How does a small protein grip a β-sheet surface where hydrophobic side chains lie among acidic and other polar groups? That is the problem posed by this site on a sortilin N-terminal domain-containing protein from a marine sediment metagenome.

Target sequence: MGYSQTAIPKHFNGTANTTPADVDFSNVSGSILIHNTGVTEDLLVSLDGGANFKTIPSENVLGYDDINLKKVVVKTSTGTTTYEIIITVDE

Starting 66-residue minibinder: SENYGKGPQEYDVKELAEMIREADRVFVIDDEDDPNIVTVYVLANGKWKWFKMTKKEFEEVEKLLQ

Structure prediction before any mutation:
Amino acid sequence: MGYSQTAIPKHFNGTANTTPADVDFSNVSGSILIHNTGVTEDLLVSLDGGANFKTIPSENVLGYDDINLKKVVVKTSTGTTTYEIIITVDE
Amino acid sequence: SENYGKGPQEYDVKELAEMIREADRVFVIDDEDDPNIVTVYVLANGKWKWFKMTKKEFEEVEKLLQ
């Protein structure tokens, strides 16, 4: 059986707008899944403190495994979008 | 590794169960607005997919898993 959650995931949610905002995890993540839950606007996410942004189109997800982050920065280019971020801490 | 995914995906209960059986990761997250709804995220073959369904529908998927 391949279905398993061996770590307790934490999740964070909110609404992004054109002003960059931190999503602070309080702990170092081991993996991260970022979901643009909006249906219209792109979500931009930075893994390097706001220097470079990746684009997550509406209703799309971006995931990373084996990553060492304490926060991400989120924003939109225009308008607003909602997001969910799911992290796990590797043991 | 960096993995992008698209959604929401249409699903068949049997097909989703097979995907979950072979998945590297599965997250099941409650919907913020409707407590009877979950979002299911599946990482398989290097790709994320996500599906939205009722908890009752997800129970049907779980019955096919062993």
């Amino acid at each position: 059986m391949g279905y398993s959650q061996t770590a307790i995931p934490k999740h964070f949610n909110g609404t992004a707008n054109t002003t960059p905002a931190d999503v602070d995890f309080s702990n170092v993540s081991g993996s991260i899944l970022i979901h643009n839950t909006g249906v219209t606007e792109d979500l931009l996410v930075s893994l390097d403190g706001g220097a470079n942004f990746k684009t997550i189109p509406s209703e799309n997800v971006l995931g990373y495994d084996d990553i060492n982050l304490k926060k991400v920065v989120v924003k939109t280019s225009t308008g607003t979008t909602t997001y969910e971020i799911i992290i796990t801490v590797d043991e | 590794s960096e993995n992008y995914g698209k959604g929401p995906q249409e699903y068949d209960v049997k097909e989703l169960a097979e995907m979950i059986r072979e998945a590297d990761r599965v997250f099941v997250i409650d919907d913020e607005d409707d407590p009877n709804i979950v979002t299911v995220y599946v990482l398989a073959n290097g790709k994320w997919k996500w599906f939205k369904m009722t908890k009752k529908e997800f129970e049907e998927v779980e019955k096919l898993l062993q």

All structures and binding changes here are computed predictions, not measurements.

At the outset, the binder's first strand pairs with the target's backbone at V61, G63 and D65, while its other strands cover target L33, H35 and I86. Each mutant carries one edit to the parent sequence, meaning the best design so far.

## Proline 8

Is the P8Y mutant expected to bind less well than the parent sequence? No, comparable binding is predicted. Binder P8 sits in a loop and only grazes target E59, and the larger tyrosine finds no lasting partner. Proline stays.

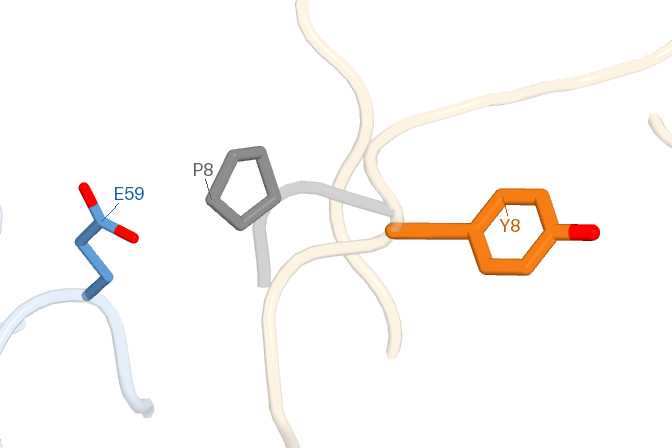
P8Y beside target E59, with the old side chain gray, the new one orange and target residues blue. Each close-up shows one of several predicted models, with close polar atoms joined by dashes; the text goes by what most predictions agree on, which may be fewer bonds.

## Glutamate 62

How would predicted binding shift if the binder took on E62D? It would probably not shift. In the second helix, glutamate brushes target Y3, whereas the shorter aspartate rests against target M1. Binder F27 gains contact with target P9, but binder R25 loses its salt bridge to target D65. These changes may offset one another, and the edit is dropped.

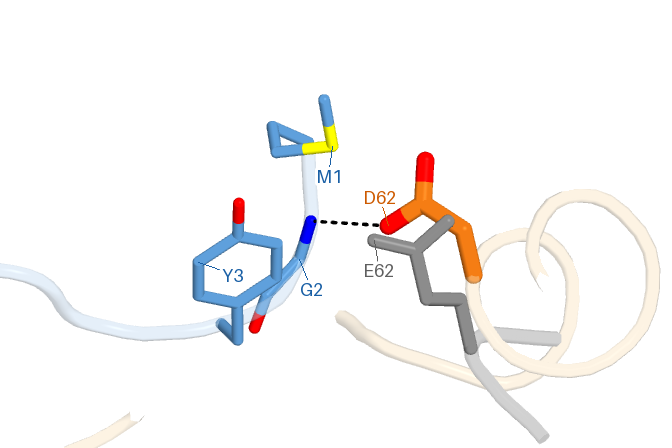
E62D with target M1, G2 and Y3.

## Glutamate 32

How should we rate E32D? Neutral for modelled binding, most likely. This loop glutamate hydrogen-bonds to target N13 but lies near another acid, target E84. Aspartate gives up the bond and keeps the like charge, while binder E62 settles against target Y3. Shortening the acid apparently brings no net benefit, so the parent sequence stands.

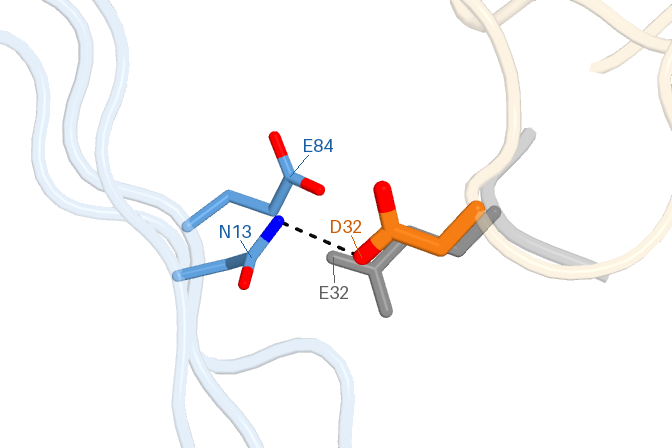
E32D with target N13 and E84.

## Tryptophan 50

What effect does W50F have? Predicted binding is essentially unaltered. In the fourth strand, binder W50 lies against target H35 and E59 and hydrogen-bonds to the E59 backbone. Phenylalanine cannot make that bond, but touches target H35 and V61. Elsewhere, binder E62 gains a hydrogen bond to target Y3, binder R25 loses its salt bridge, and binder Y41 leaves target V61. A plain ring seems an adequate substitute, though it is not adopted.

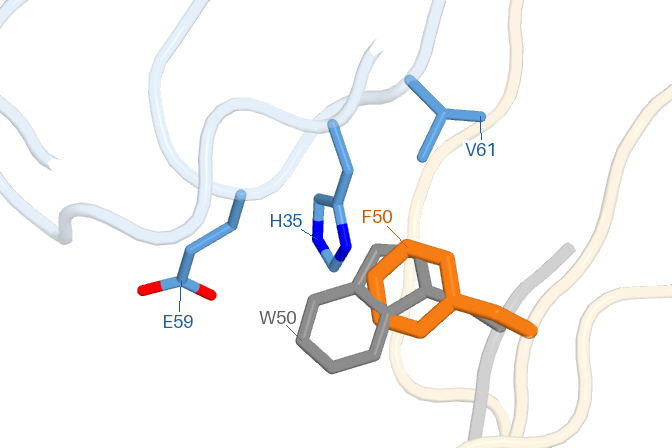
W50F with target H35, E59 and V61.

## Another ring at 50

Is weaker binding expected from W50Y? No, better binding is predicted. Tyrosine keeps the hydrogen bond to the target's E59 backbone, adds one to target H35, and lies against H35, E59 and V61. Binder F27 also reaches target P9. Since phenylalanine brings no gain, the hydroxyl is the likely source of the advantage. This mutant becomes the parent sequence.

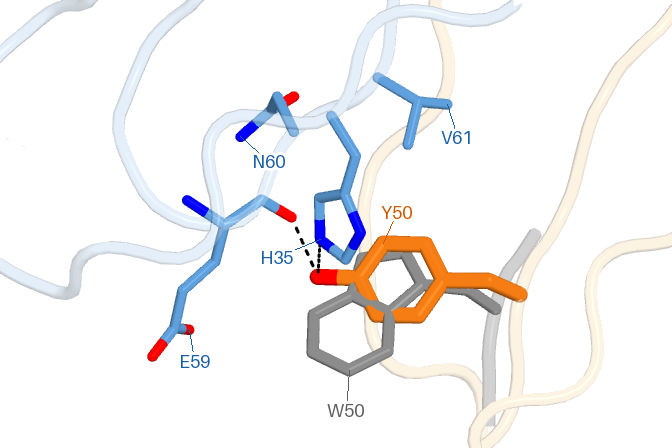
W50Y with target H35, E59, N60 and V61.

## Glycine 5

What happens to binding with G5K? It is predicted to weaken. Binder G5, in the first strand, makes a backbone hydrogen bond with target V61. The lysine mutant cannot be placed reliably on the target, so we have no new contacts to interpret. Perhaps the strand pairing leaves little room for a long side chain. Glycine stays.

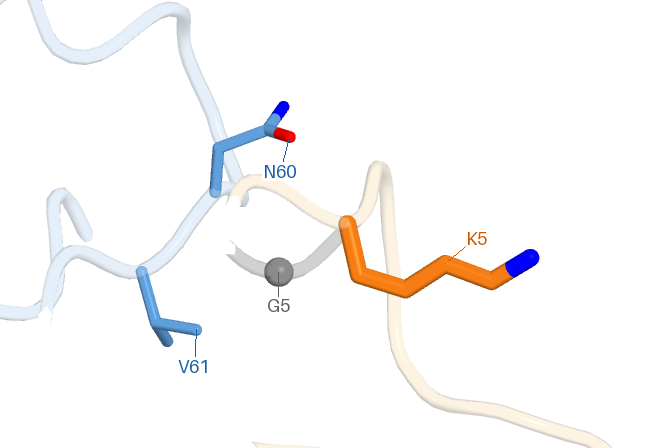
G5K with target N60 and V61.

## Valine at 32

How does E32V rate as an edit? Highly beneficial, by prediction. Valine gives up the hydrogen bond to target N13 and instead nestles against N13 and E84, while binder I29 gains contact with target H11. Recall that aspartate keeps the negative charge and brings no gain. Relief of repulsion from target E84, helped by the new packing, is therefore a plausible explanation. E32V joins W50Y in the parent sequence.

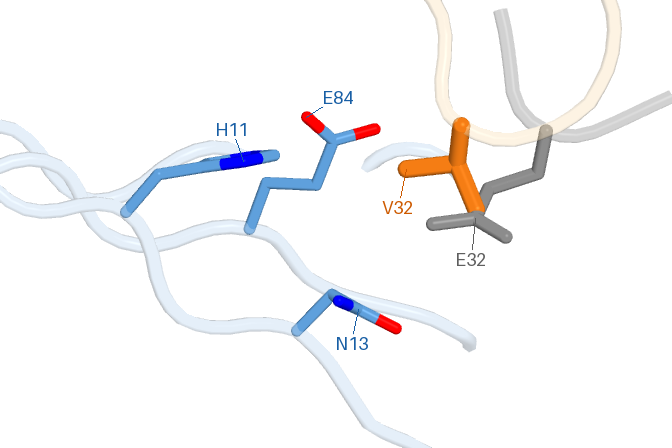
E32V with target H11, N13 and E84.

## Tyrosine 4

How would you characterise Y4L? Unfavourable: modelled binding suffers. Tyrosine in the first strand leans on target L62, and leucine keeps that contact while adding target P57. However, binder E2 loses its hydrogen bond to target Y64, and binder F58 parts from target Y3. The ring may help seat the binder as a whole, and it is retained.

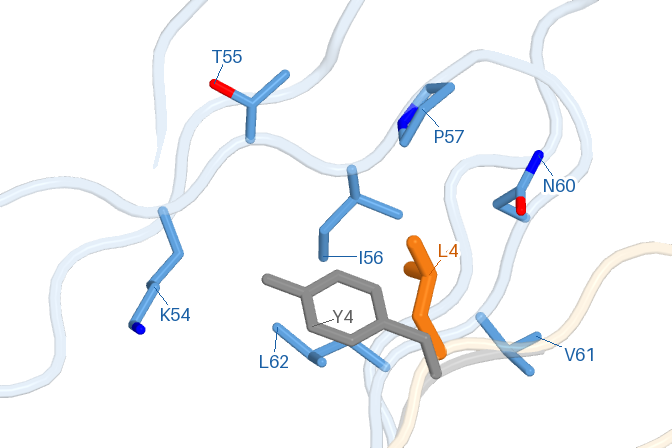
Y4L with nearby target residues, including P57 and L62.

## Tryptophan 48

Would the W48I mutant be predicted to bind less well than the parent sequence? Yes, weaker binding is expected. From the fourth strand, tryptophan spans target L33 and V61, whereas isoleucine reaches only V61. Binder L43 picks up target L33, and binder R25 loses its salt bridge. Hydrophobicity alone seems insufficient without the breadth of the indole ring, so W48 remains.

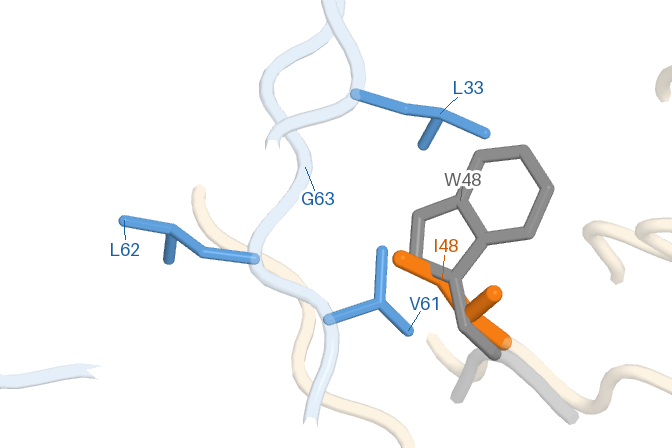
W48I with target L33, V61, L62 and G63.

## Lysine 47

How would modelled binding respond to K47V? Probably hardly at all. Neither residue holds a contact with the target, although binder F58 slips away from target Y3. Neighbouring side chains in a strand point opposite ways, so with W48 facing the target, position 47 presumably faces away. The edit is not kept.

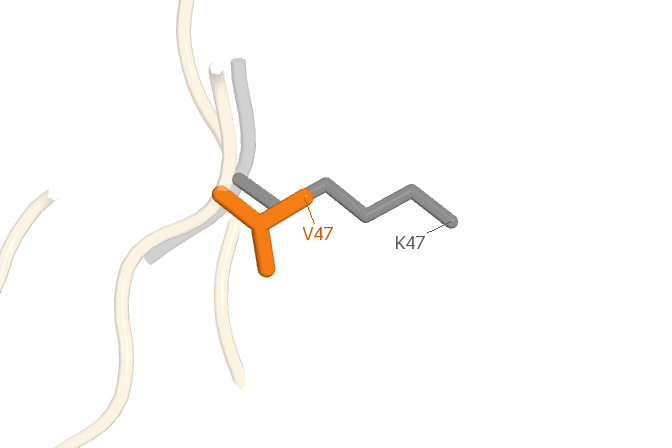
K47V, with no target residue near enough to draw.

## Serine 1

What is your verdict on S1L? It is expected to harm binding. At the start of the first strand, serine and leucine make the same backbone hydrogen bond with target D65. The contacts do not explain the loss, and serine stays.

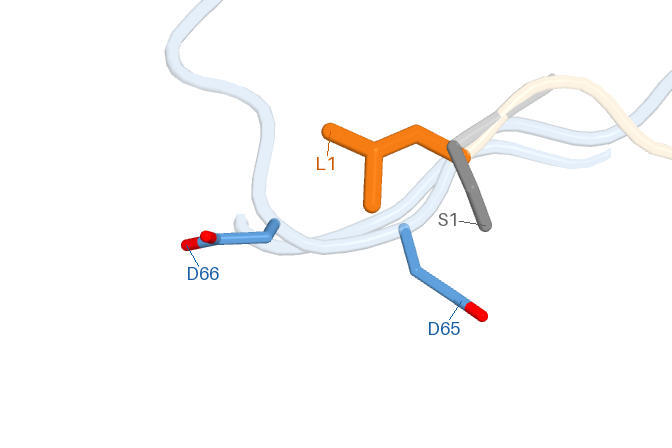
S1L with target D65 and D66.

## Asparagine at 50

What does Y50N do to binding? It is predicted to weaken it greatly. Asparagine only skims target H35 and V61, losing tyrosine's close packing and its hydrogen bonds to H35 and the E59 backbone. An amide can form such bonds, but this one is probably too short to reach, and it offers no ring. Tyrosine is retained.

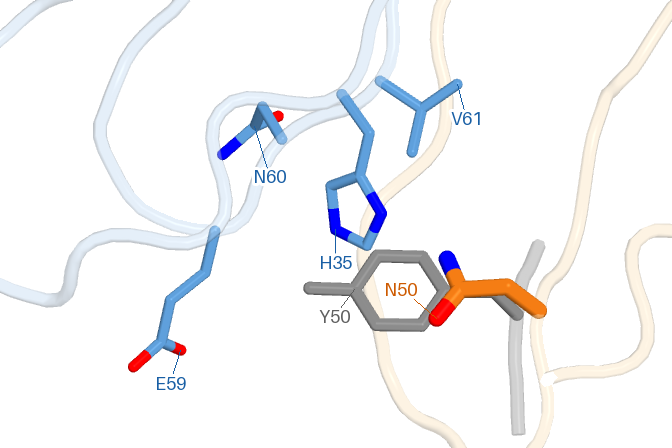
Y50N with target H35, E59, N60 and V61.

## Threonine at 48

Is the W48T mutant expected to bind less well? Yes, far weaker binding is predicted. Like isoleucine, threonine keeps target V61 and loses L33. Binder S1 also loses its backbone bond with target D65. New contacts from binder Y4 to target T55 and I56, and from binder I29 to target P9, do not compensate. A side chain both small and polar appears especially ill suited to this hydrophobic patch, and W48 stays.

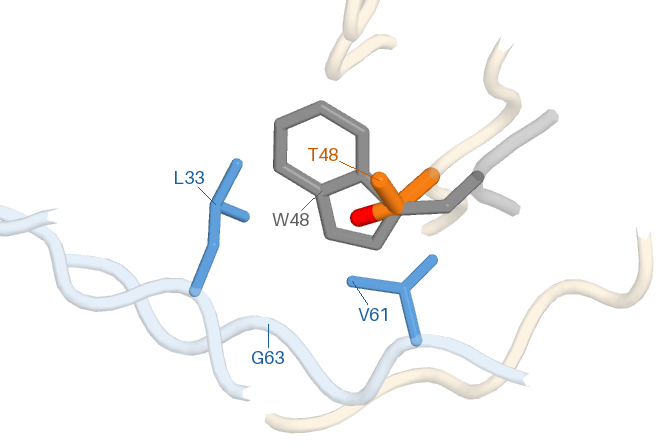
W48T with target L33, V61 and G63.

## Lysine 6

Where would K6S take predicted binding? It would probably strengthen it. In the first strand, lysine and serine alike make only glancing contact with target E59 and N60, so the contacts leave the gain unexplained. K6S enters the parent sequence alongside E32V and W50Y.

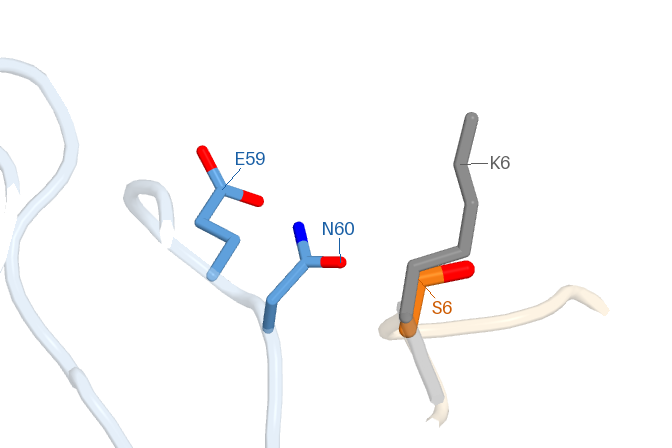
K6S with target E59 and N60.

## Arginine 25

How should we judge R25Y? It is predicted to harm binding. Arginine in the second strand forms a salt bridge with target D65, while tyrosine merely rests against that acid. Binder S1 gains a further hydrogen bond to D65 through its backbone, but a neutral ring seems a poor exchange for a complementary charge. Arginine is kept.

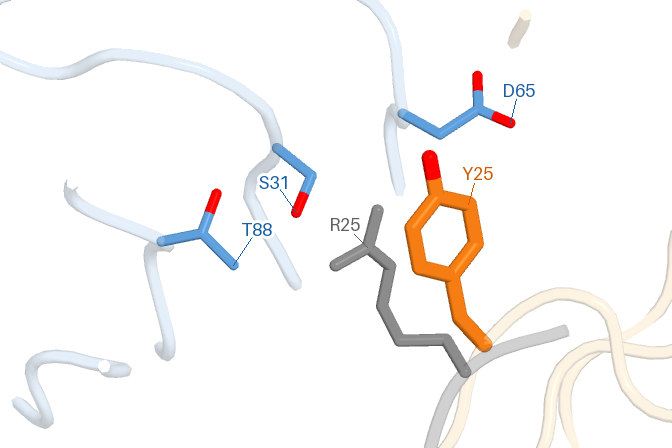
R25Y with target S31, D65 and T88.

## Glutamine at 5

How would you describe the effect of G5Q? Strongly unfavourable for predicted binding. Glycine's backbone bond with target V61 gives way to faint contacts with target E59, N60 and V61. Binder S1 and N3 also lose their backbone bonds to target D65 and G63. Taken with the lysine result, this suggests that a long side chain here disrupts the strand pairing. The edit is discarded.

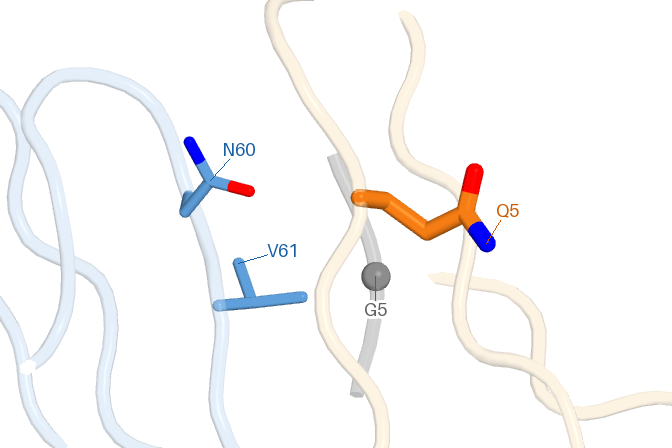
G5Q with target N60 and V61.

## What the target wants

The best design combines K6S, E32V and W50Y. It is predicted to bind far better than the starting design, and its interface is modelled with confidence.

Final sequence: SENYGSGPQEYDVKELAEMIREADRVFVIDDVDDPNIVTVYVLANGKWKYFKMTKKEFEEVEKLLQ

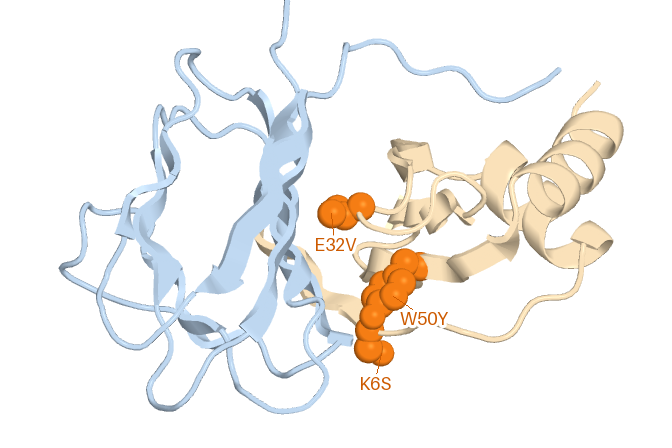
The final complex, with the target pale blue, the binder pale orange and the side chains changed by K6S, E32V and W50Y as orange spheres.

So what should a binder offer this surface? The predictions favour a first strand paired with the target's backbone through binder S1, N3 and G5, extended in the final design by a bond from G7 to target E59. Along that strand they prefer serine at 1 and 6, tyrosine at 4 and glycine at 5.

Across the sheet, they favour broad aromatic side chains: tryptophan at 48 to cover target L33 and V61, and tyrosine at 50 to combine packing with hydrogen bonds to target H35 and the E59 backbone. Binder F27, I29 and Y41 also meet this face around target I86, though no edit tests them. Near the target's acids, the preferred choices are arginine at 25, opposite D65, and uncharged valine at 32, beside E84.

The predictions argue against long side chains at binder position 5, small replacements for the rings at 48 and 50, and a negative charge next to target E84.